# Mutations in a minibinder against adenylate kinase

The target was adenylate kinase from Desulfurobacteriaceae.

Target sequence: MKITITGTPGTGKTTVANILSKKLNLPLFNISELVKKEKLYIEFDSERNAFVVDPEKLREFFHNKKHFIAEGLVAHYIPSDILIILRVNPKKIPERLAERNYTEEKVRENEEAEKFAVIATEAIEKSKAKRILHIDTTKRKPEDVVNLILEGIGGKEVFEEVDWLE

Starting binder sequence: MRKRKPFRIPIGDGPPVFNLSDESLEVIRPLIQRVVKKQSPELLIELVEFLSRYMRDPDGEEDVLEIAEEVLNE

All structures and outcomes here were computed, so "better" and "worse" refer to predictions and never to measured affinities.

## I11V and F50Y

Binder I11, on the strand, lay against target F44 and F51 and made a backbone hydrogen bond to N49. Binder F50, in helix 2, touched target E112, A113 and V118. In the I11V/F50Y mutant, the predicted hold on the target was essentially unchanged, and the starting design remained the parent sequence. Both new residues kept those contacts, probably because they resembled the old ones.

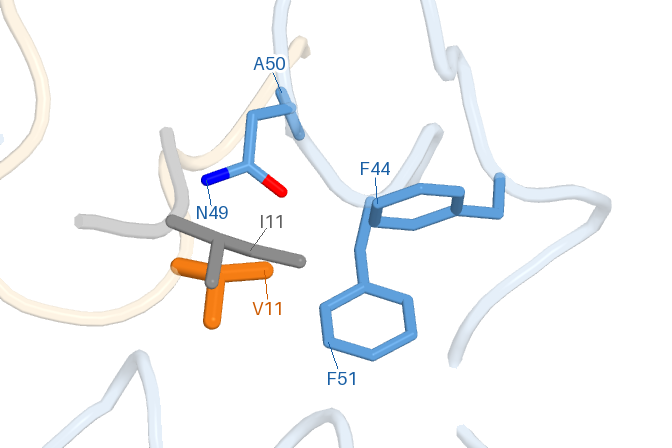
I11V is shown with the old side chain in gray, the new one in orange, and target F44, N49, A50 and F51 in blue. Only one of the repeated predictions is pictured each time, with dashes for its possible hydrogen bonds; the description keeps to bonds found in a majority of the models.

## L31F

Binder L31, in helix 1, rested on target V118 and T121. After L31F, modelled binding fell far below that of the parent sequence. The phenylalanine met target F116 instead, suggesting that the ring could not fit where leucine had sat.

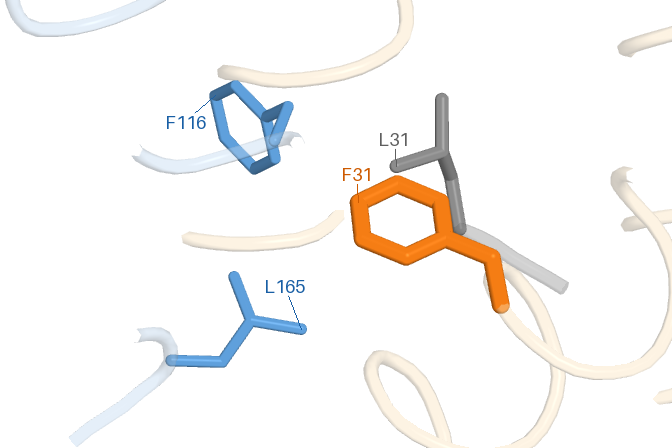
L31F is shown with target F116 and L165, with the old binder laid onto the new pose.

## R4K and R8Y

In the binder's opening loop, R4 had no lasting contact, while R8 touched target V52 and formed a salt bridge with D45. The R4K/R8Y mutant was predicted to behave much like the parent sequence. Binder Y8 lay against target D45, R48 and V52, and binder K4 paired with target E56, though near the positive R59. These gains may have offset the lost salt bridge.

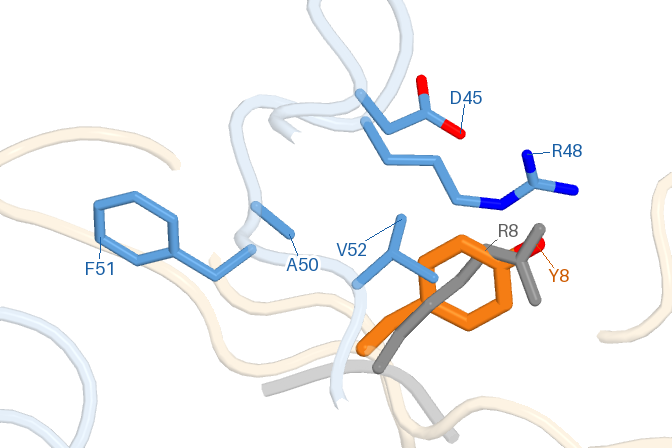
R8Y is shown with target D45, R48, A50, F51 and V52.

## P15Y and L47W

Binder loop residue P15 touched target R48, and binder L47, in helix 2, touched target F116. The P15Y/L47W mutant was expected to bind far less avidly than the parent sequence. The tryptophan still met target F116, but the tyrosine only grazed target L73. Lost loop rigidity or added bulk could have been responsible; the mutations were not separated.

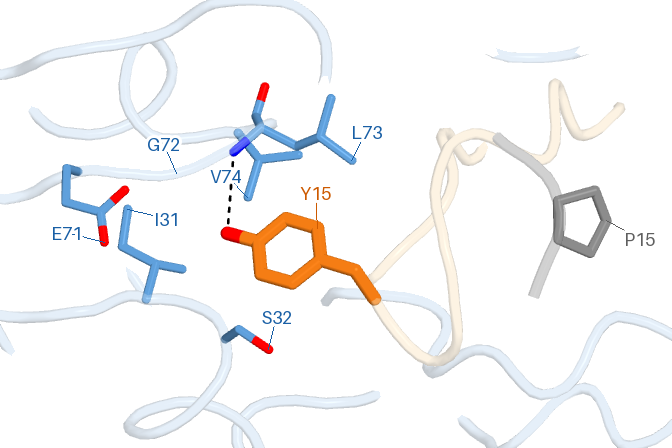
P15Y is shown with target I31, S32, E71, G72, L73 and V74, with the old binder laid onto the new pose.

## Y54R

Binder Y54, in helix 2, leaned on target E109 and hydrogen-bonded to it. Here Y54R raised predicted binding, and the mutant became the parent sequence. The arginine formed a salt bridge with E109, which apparently outweighed its closeness to the target's positive R48. Binder P16 also gained contacts with target V118 and E122.

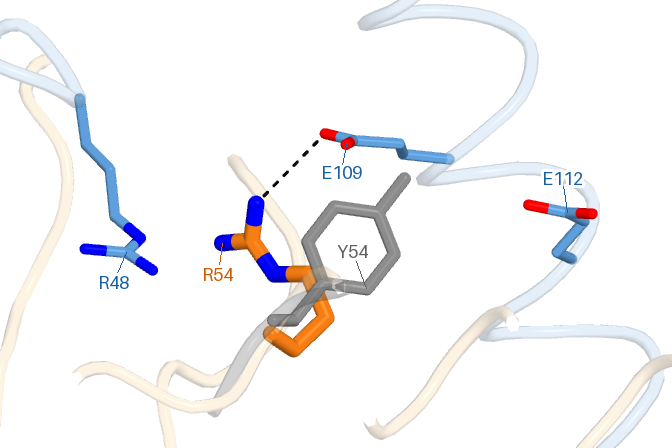
Y54R is shown with target R48, E109 and E112.

## R54K

Binder R54 now paired with target E109 and sat near R48. For predicted binding, R54K was detrimental. Lysine kept the salt bridge, while binder P16 lost target E122. Positive charge alone thus seemed insufficient, perhaps because arginine's broad guanidinium group offers more ways to hydrogen-bond to a carboxylate.

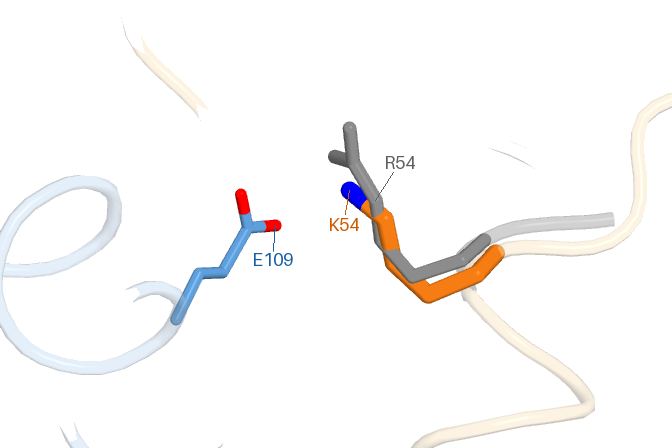
R54K is shown with target E109.

## R34K

Binder R34, in helix 1, hydrogen-bonded to target T121. In the R34K mutant, the computed hold on the target was weaker than in the parent sequence. The hydrogen bond survived, so the local contact did not explain the drop. Farther away, binder P16 lost target V118 and E122, which may have contributed.

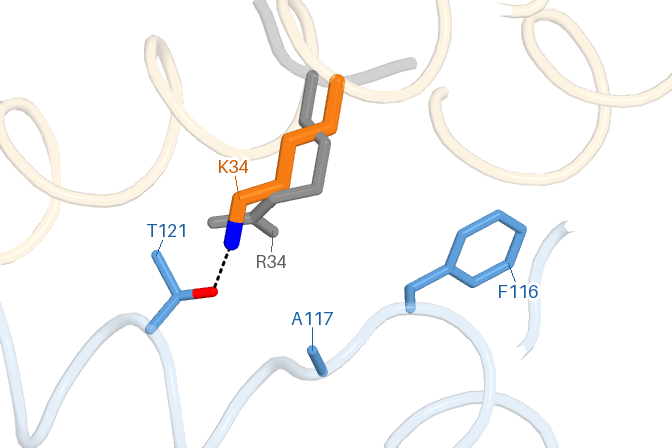
R34K is shown with target F116, A117 and T121.

## I11R and E46R

In the parent sequence, binder I11 only brushed target A50 and F51. Binder E46, in helix 2, paired with target K115, touched F116 and lay near the negative E112. After I11R and E46R, modelled binding moved downward.

The binder shifted, with its R11 against target F44, N49 and F51 and its R46 paired with target E112. Binder P15 and P16 lost contacts with target E109, A113 and V118. The new salt bridge apparently could not repay the losses, though neither mutation could be blamed alone.

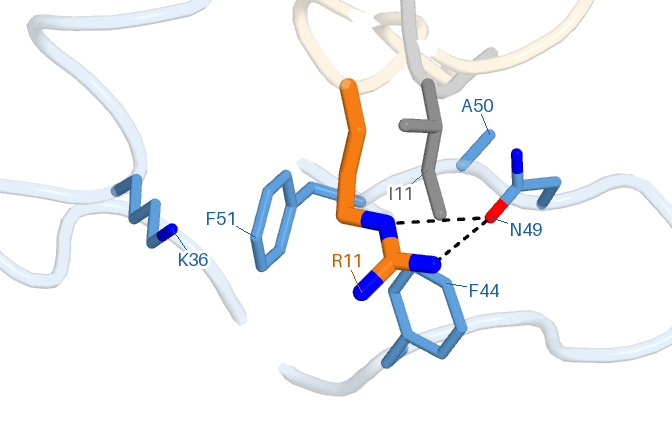
I11R is shown with target K36, F44, N49, A50 and F51.

## E26W

Binder E26, in helix 1, formed a salt bridge with target K126. In the model, E26W behaved as a poorer binder than the parent sequence. Tryptophan merely skimmed target E125 and K126, so it probably gave up a charge pair for very little packing.

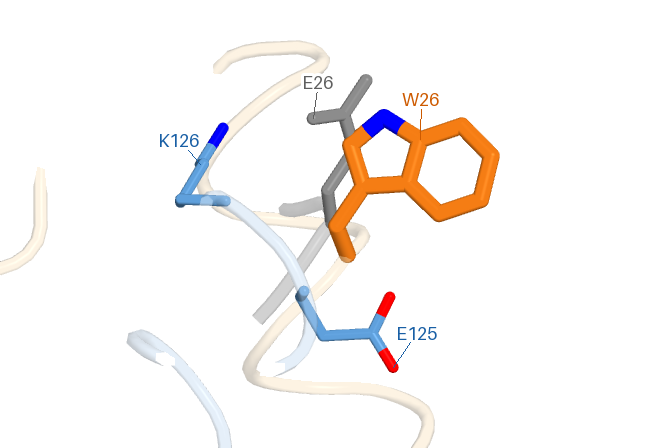
E26W is shown with target E125 and K126.

## P30L and R56V

Binder P30, in helix 1, touched target E125, while binder loop residue R56 formed salt bridges with target E43 and D45. The P30L/R56V mutant was predicted to bind more avidly than the parent sequence and replaced it.

The leucine reached target T121 as well as E125, and the valine settled against target R48. Leucine generally suits a helix better than proline, and valine brings no positive charge to the neighborhood of R48. Either change, or both, could have helped.

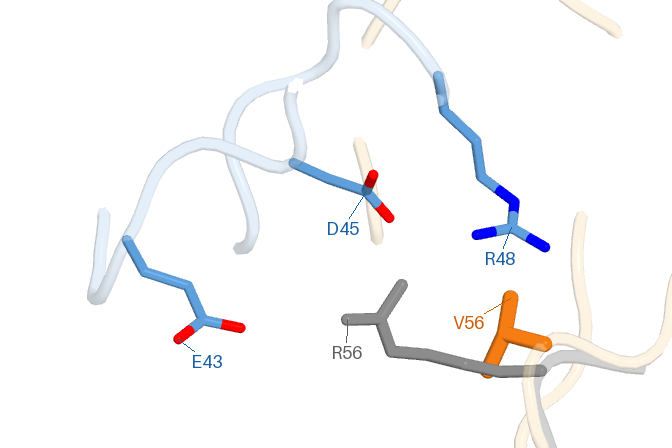
R56V is shown with target E43, D45 and R48.

## F50M

Binder F50 covered target E109, E112, A113 and V118. Here F50M lowered predicted binding relative to the new parent sequence. Methionine kept target E112 and V118 and reached F116, but left E109 and A113. A flexible chain probably filled this helical surface less well than a flat ring.

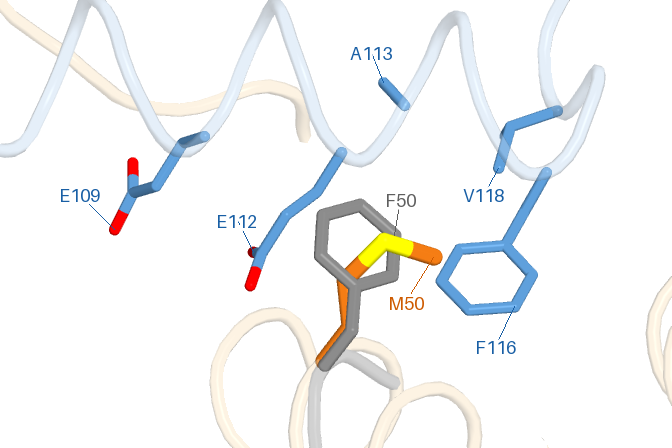
F50M is shown with target E109, E112, A113, F116 and V118.

## I11V alone

The binder's strand now sat differently than at the start: its I11 touched target S32, V53 and V74 and made a backbone hydrogen bond to F51. For computed binding, I11V was neutral, and it was not kept. Valine preserved that bond and touched target I31, S32, V35 and V53, suggesting that either branched hydrophobic residue could serve.

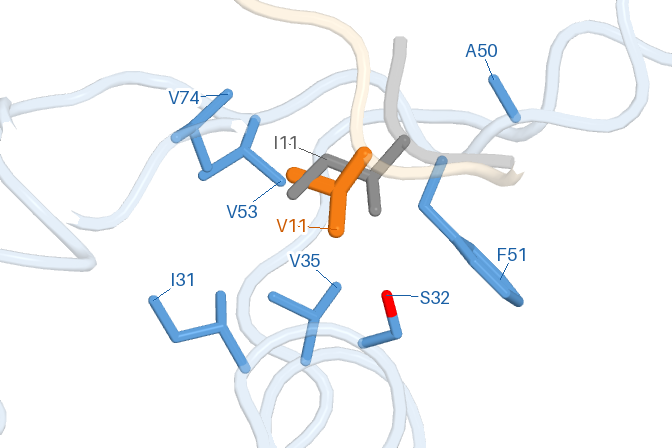
I11V is shown with target I31, S32, V35, A50, F51, V53 and V74.

## V17F

Binder V17, in a loop, hardly reached target R48. In the V17F mutant, the predicted hold on the target was stronger, and this became the parent sequence. Phenylalanine lay against target R48 and A50, and binder V56 gained a backbone hydrogen bond to R48. The larger side chain likely spanned a gap, and aromatic rings generally sit well against arginine.

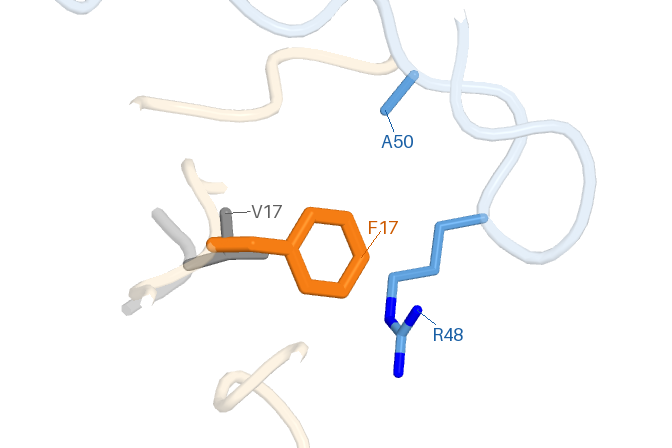
V17F is shown with target R48 and A50.

## I9V

Binder I9, on the strand, made a backbone hydrogen bond to target V53 and touched P55, V74 and Y77. After I9V, modelled binding moved neither up nor down appreciably, and the parent sequence stood. Valine kept the bond and the contact with target V74, so isoleucine's extra reach seemed dispensable.

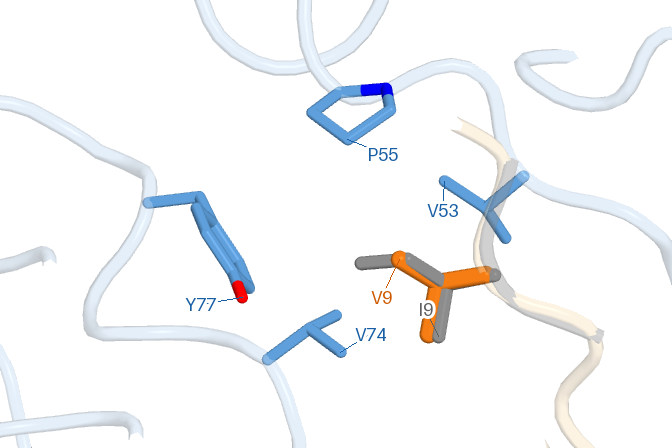
I9V is shown with target V53, P55, V74 and Y77.

## F50R

The ring of binder F50 rested on target E112, A113 and V118. Against the parent sequence, F50R was predicted to be a severely compromised binder. No reliable bound arrangement emerged, so there were no new contacts to interpret. Despite the nearby glutamates, placing a charge against the target's nonpolar A113 and V118 was plausibly costly.

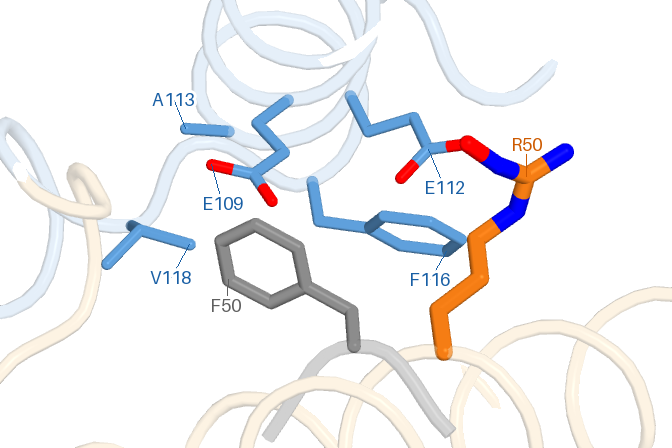
F50R is shown with target E109, E112, A113, F116 and V118.

## F18L and V56D

In the binder's loops, F18 touched target V118, and V56 met target R48 through packing and a backbone hydrogen bond. The F18L/V56D mutant was expected to bind far less avidly than the parent sequence. The leucine only grazed target V118 and E122, and the aspartate scarcely met R48 despite their opposite charges. Looser packing at either site could have accounted for the loss.

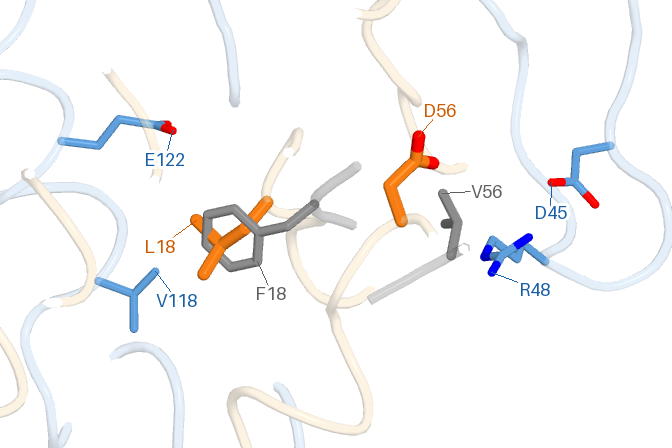
V56D and F18L are shown with target D45, R48, V118 and E122.

## R54E

Binder R54 still formed its salt bridge with target E109. Here R54E lowered computed binding relative to the parent sequence. Glutamate paired with target R48 but lay close to the negative E109. This suggested that complementing E109 mattered more at this position than complementing R48.

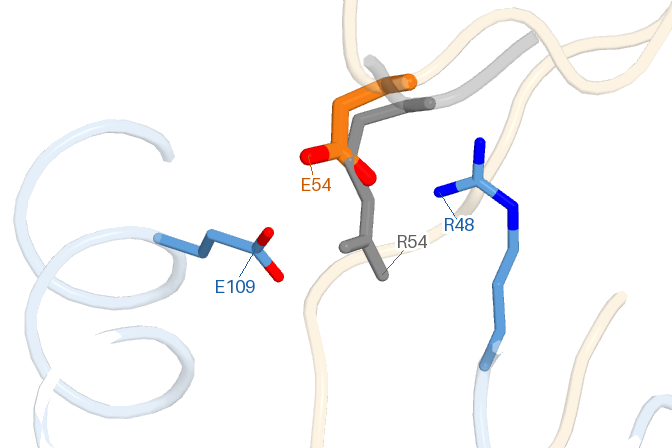
R54E is shown with target R48 and E109.

## R8L

Binder R8, just before the strand, touched target I42 and V52 and formed a salt bridge with D54. As far as predicted binding went, R8L was neutral, and the parent sequence was retained. Leucine stayed against target V52 and D54 without a charge pair, implying that the salt bridge contributed little overall.

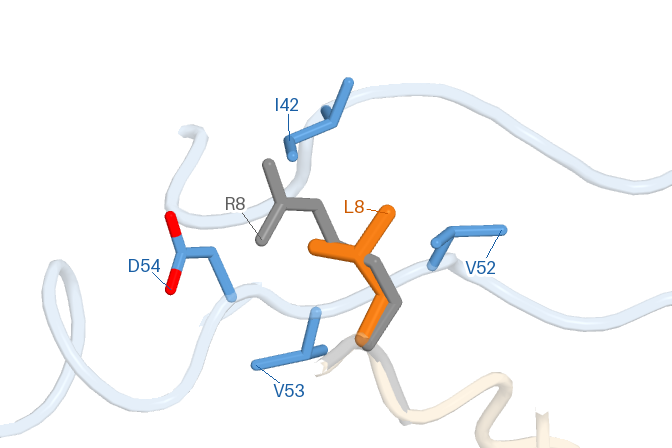
R8L is shown with target I42, V52, V53 and D54.

## L47K

Binder L47 lay against target F116. In the L47K mutant, the modelled hold on the target was weaker than in the parent sequence. Lysine still touched F116, but binder R34 lost its hydrogen bond to that residue's backbone. Binder V35 and L43 also parted from target F116 and L165, respectively. The charge probably unsettled this hydrophobic cluster.

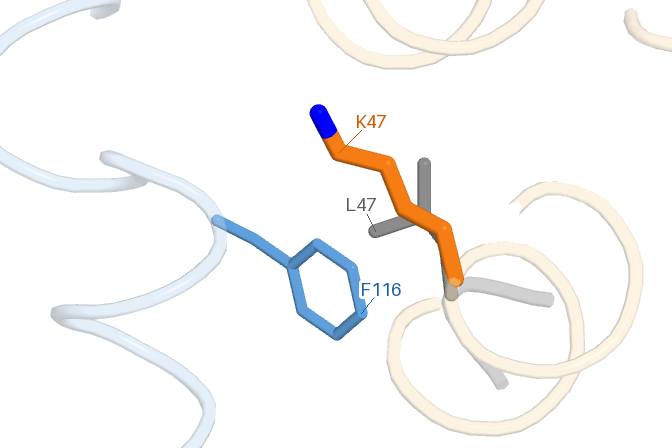
L47K is shown with target F116.

## The design carrying V17F, P30L, Y54R and R56V

The best design carried these four mutations. It was predicted to bind far better than the starting design, with a confidently modelled interface.

Final binder sequence: MRKRKPFRIPIGDGPPFFNLSDESLEVIRLLIQRVVKKQSPELLIELVEFLSRRMVDPDGEEDVLEIAEEVLNE

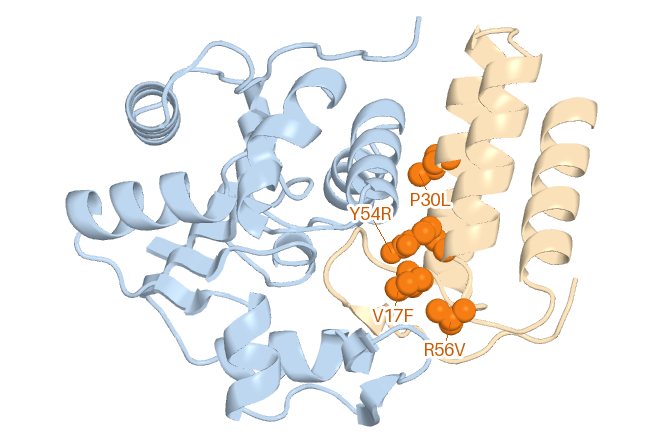
The whole final complex is shown with the target in pale blue, the binder in pale orange, and the side chains that differ from the start as orange spheres.

## What the predictions favored against this target

The predictions favored well-fitted hydrophobic side chains against the target surface around A113, F116, V118 and T121. On the binder, that meant leucine at 31 and 47 and an aromatic ring at 50, where tyrosine was tolerated alongside I11V. Phenylalanine at binder 17 suited target R48 and A50. Binder F18, L30 and V56 also supplied packing, though the evidence for each came only from paired mutations.

Among the binder's polar residues, the predictions favored arginine over lysine both at 54, facing target E109, and at 34, facing target T121. Glutamate at binder 26 suited target K126. The binder's strand, whose backbone paired with target F51 and V53, was more forgiving: isoleucine or valine served at 9 and 11, and neighboring position 8 did not need a charge.

The changes to avoid in the binder were a positive charge at 47 or 50, methionine at 50, a bulky ring at 26 or 31, and a negative charge at 54. The pairs P15Y/L47W, I11R/E46R and F18L/V56D were also disfavored, without revealing which mutation in each did the harm.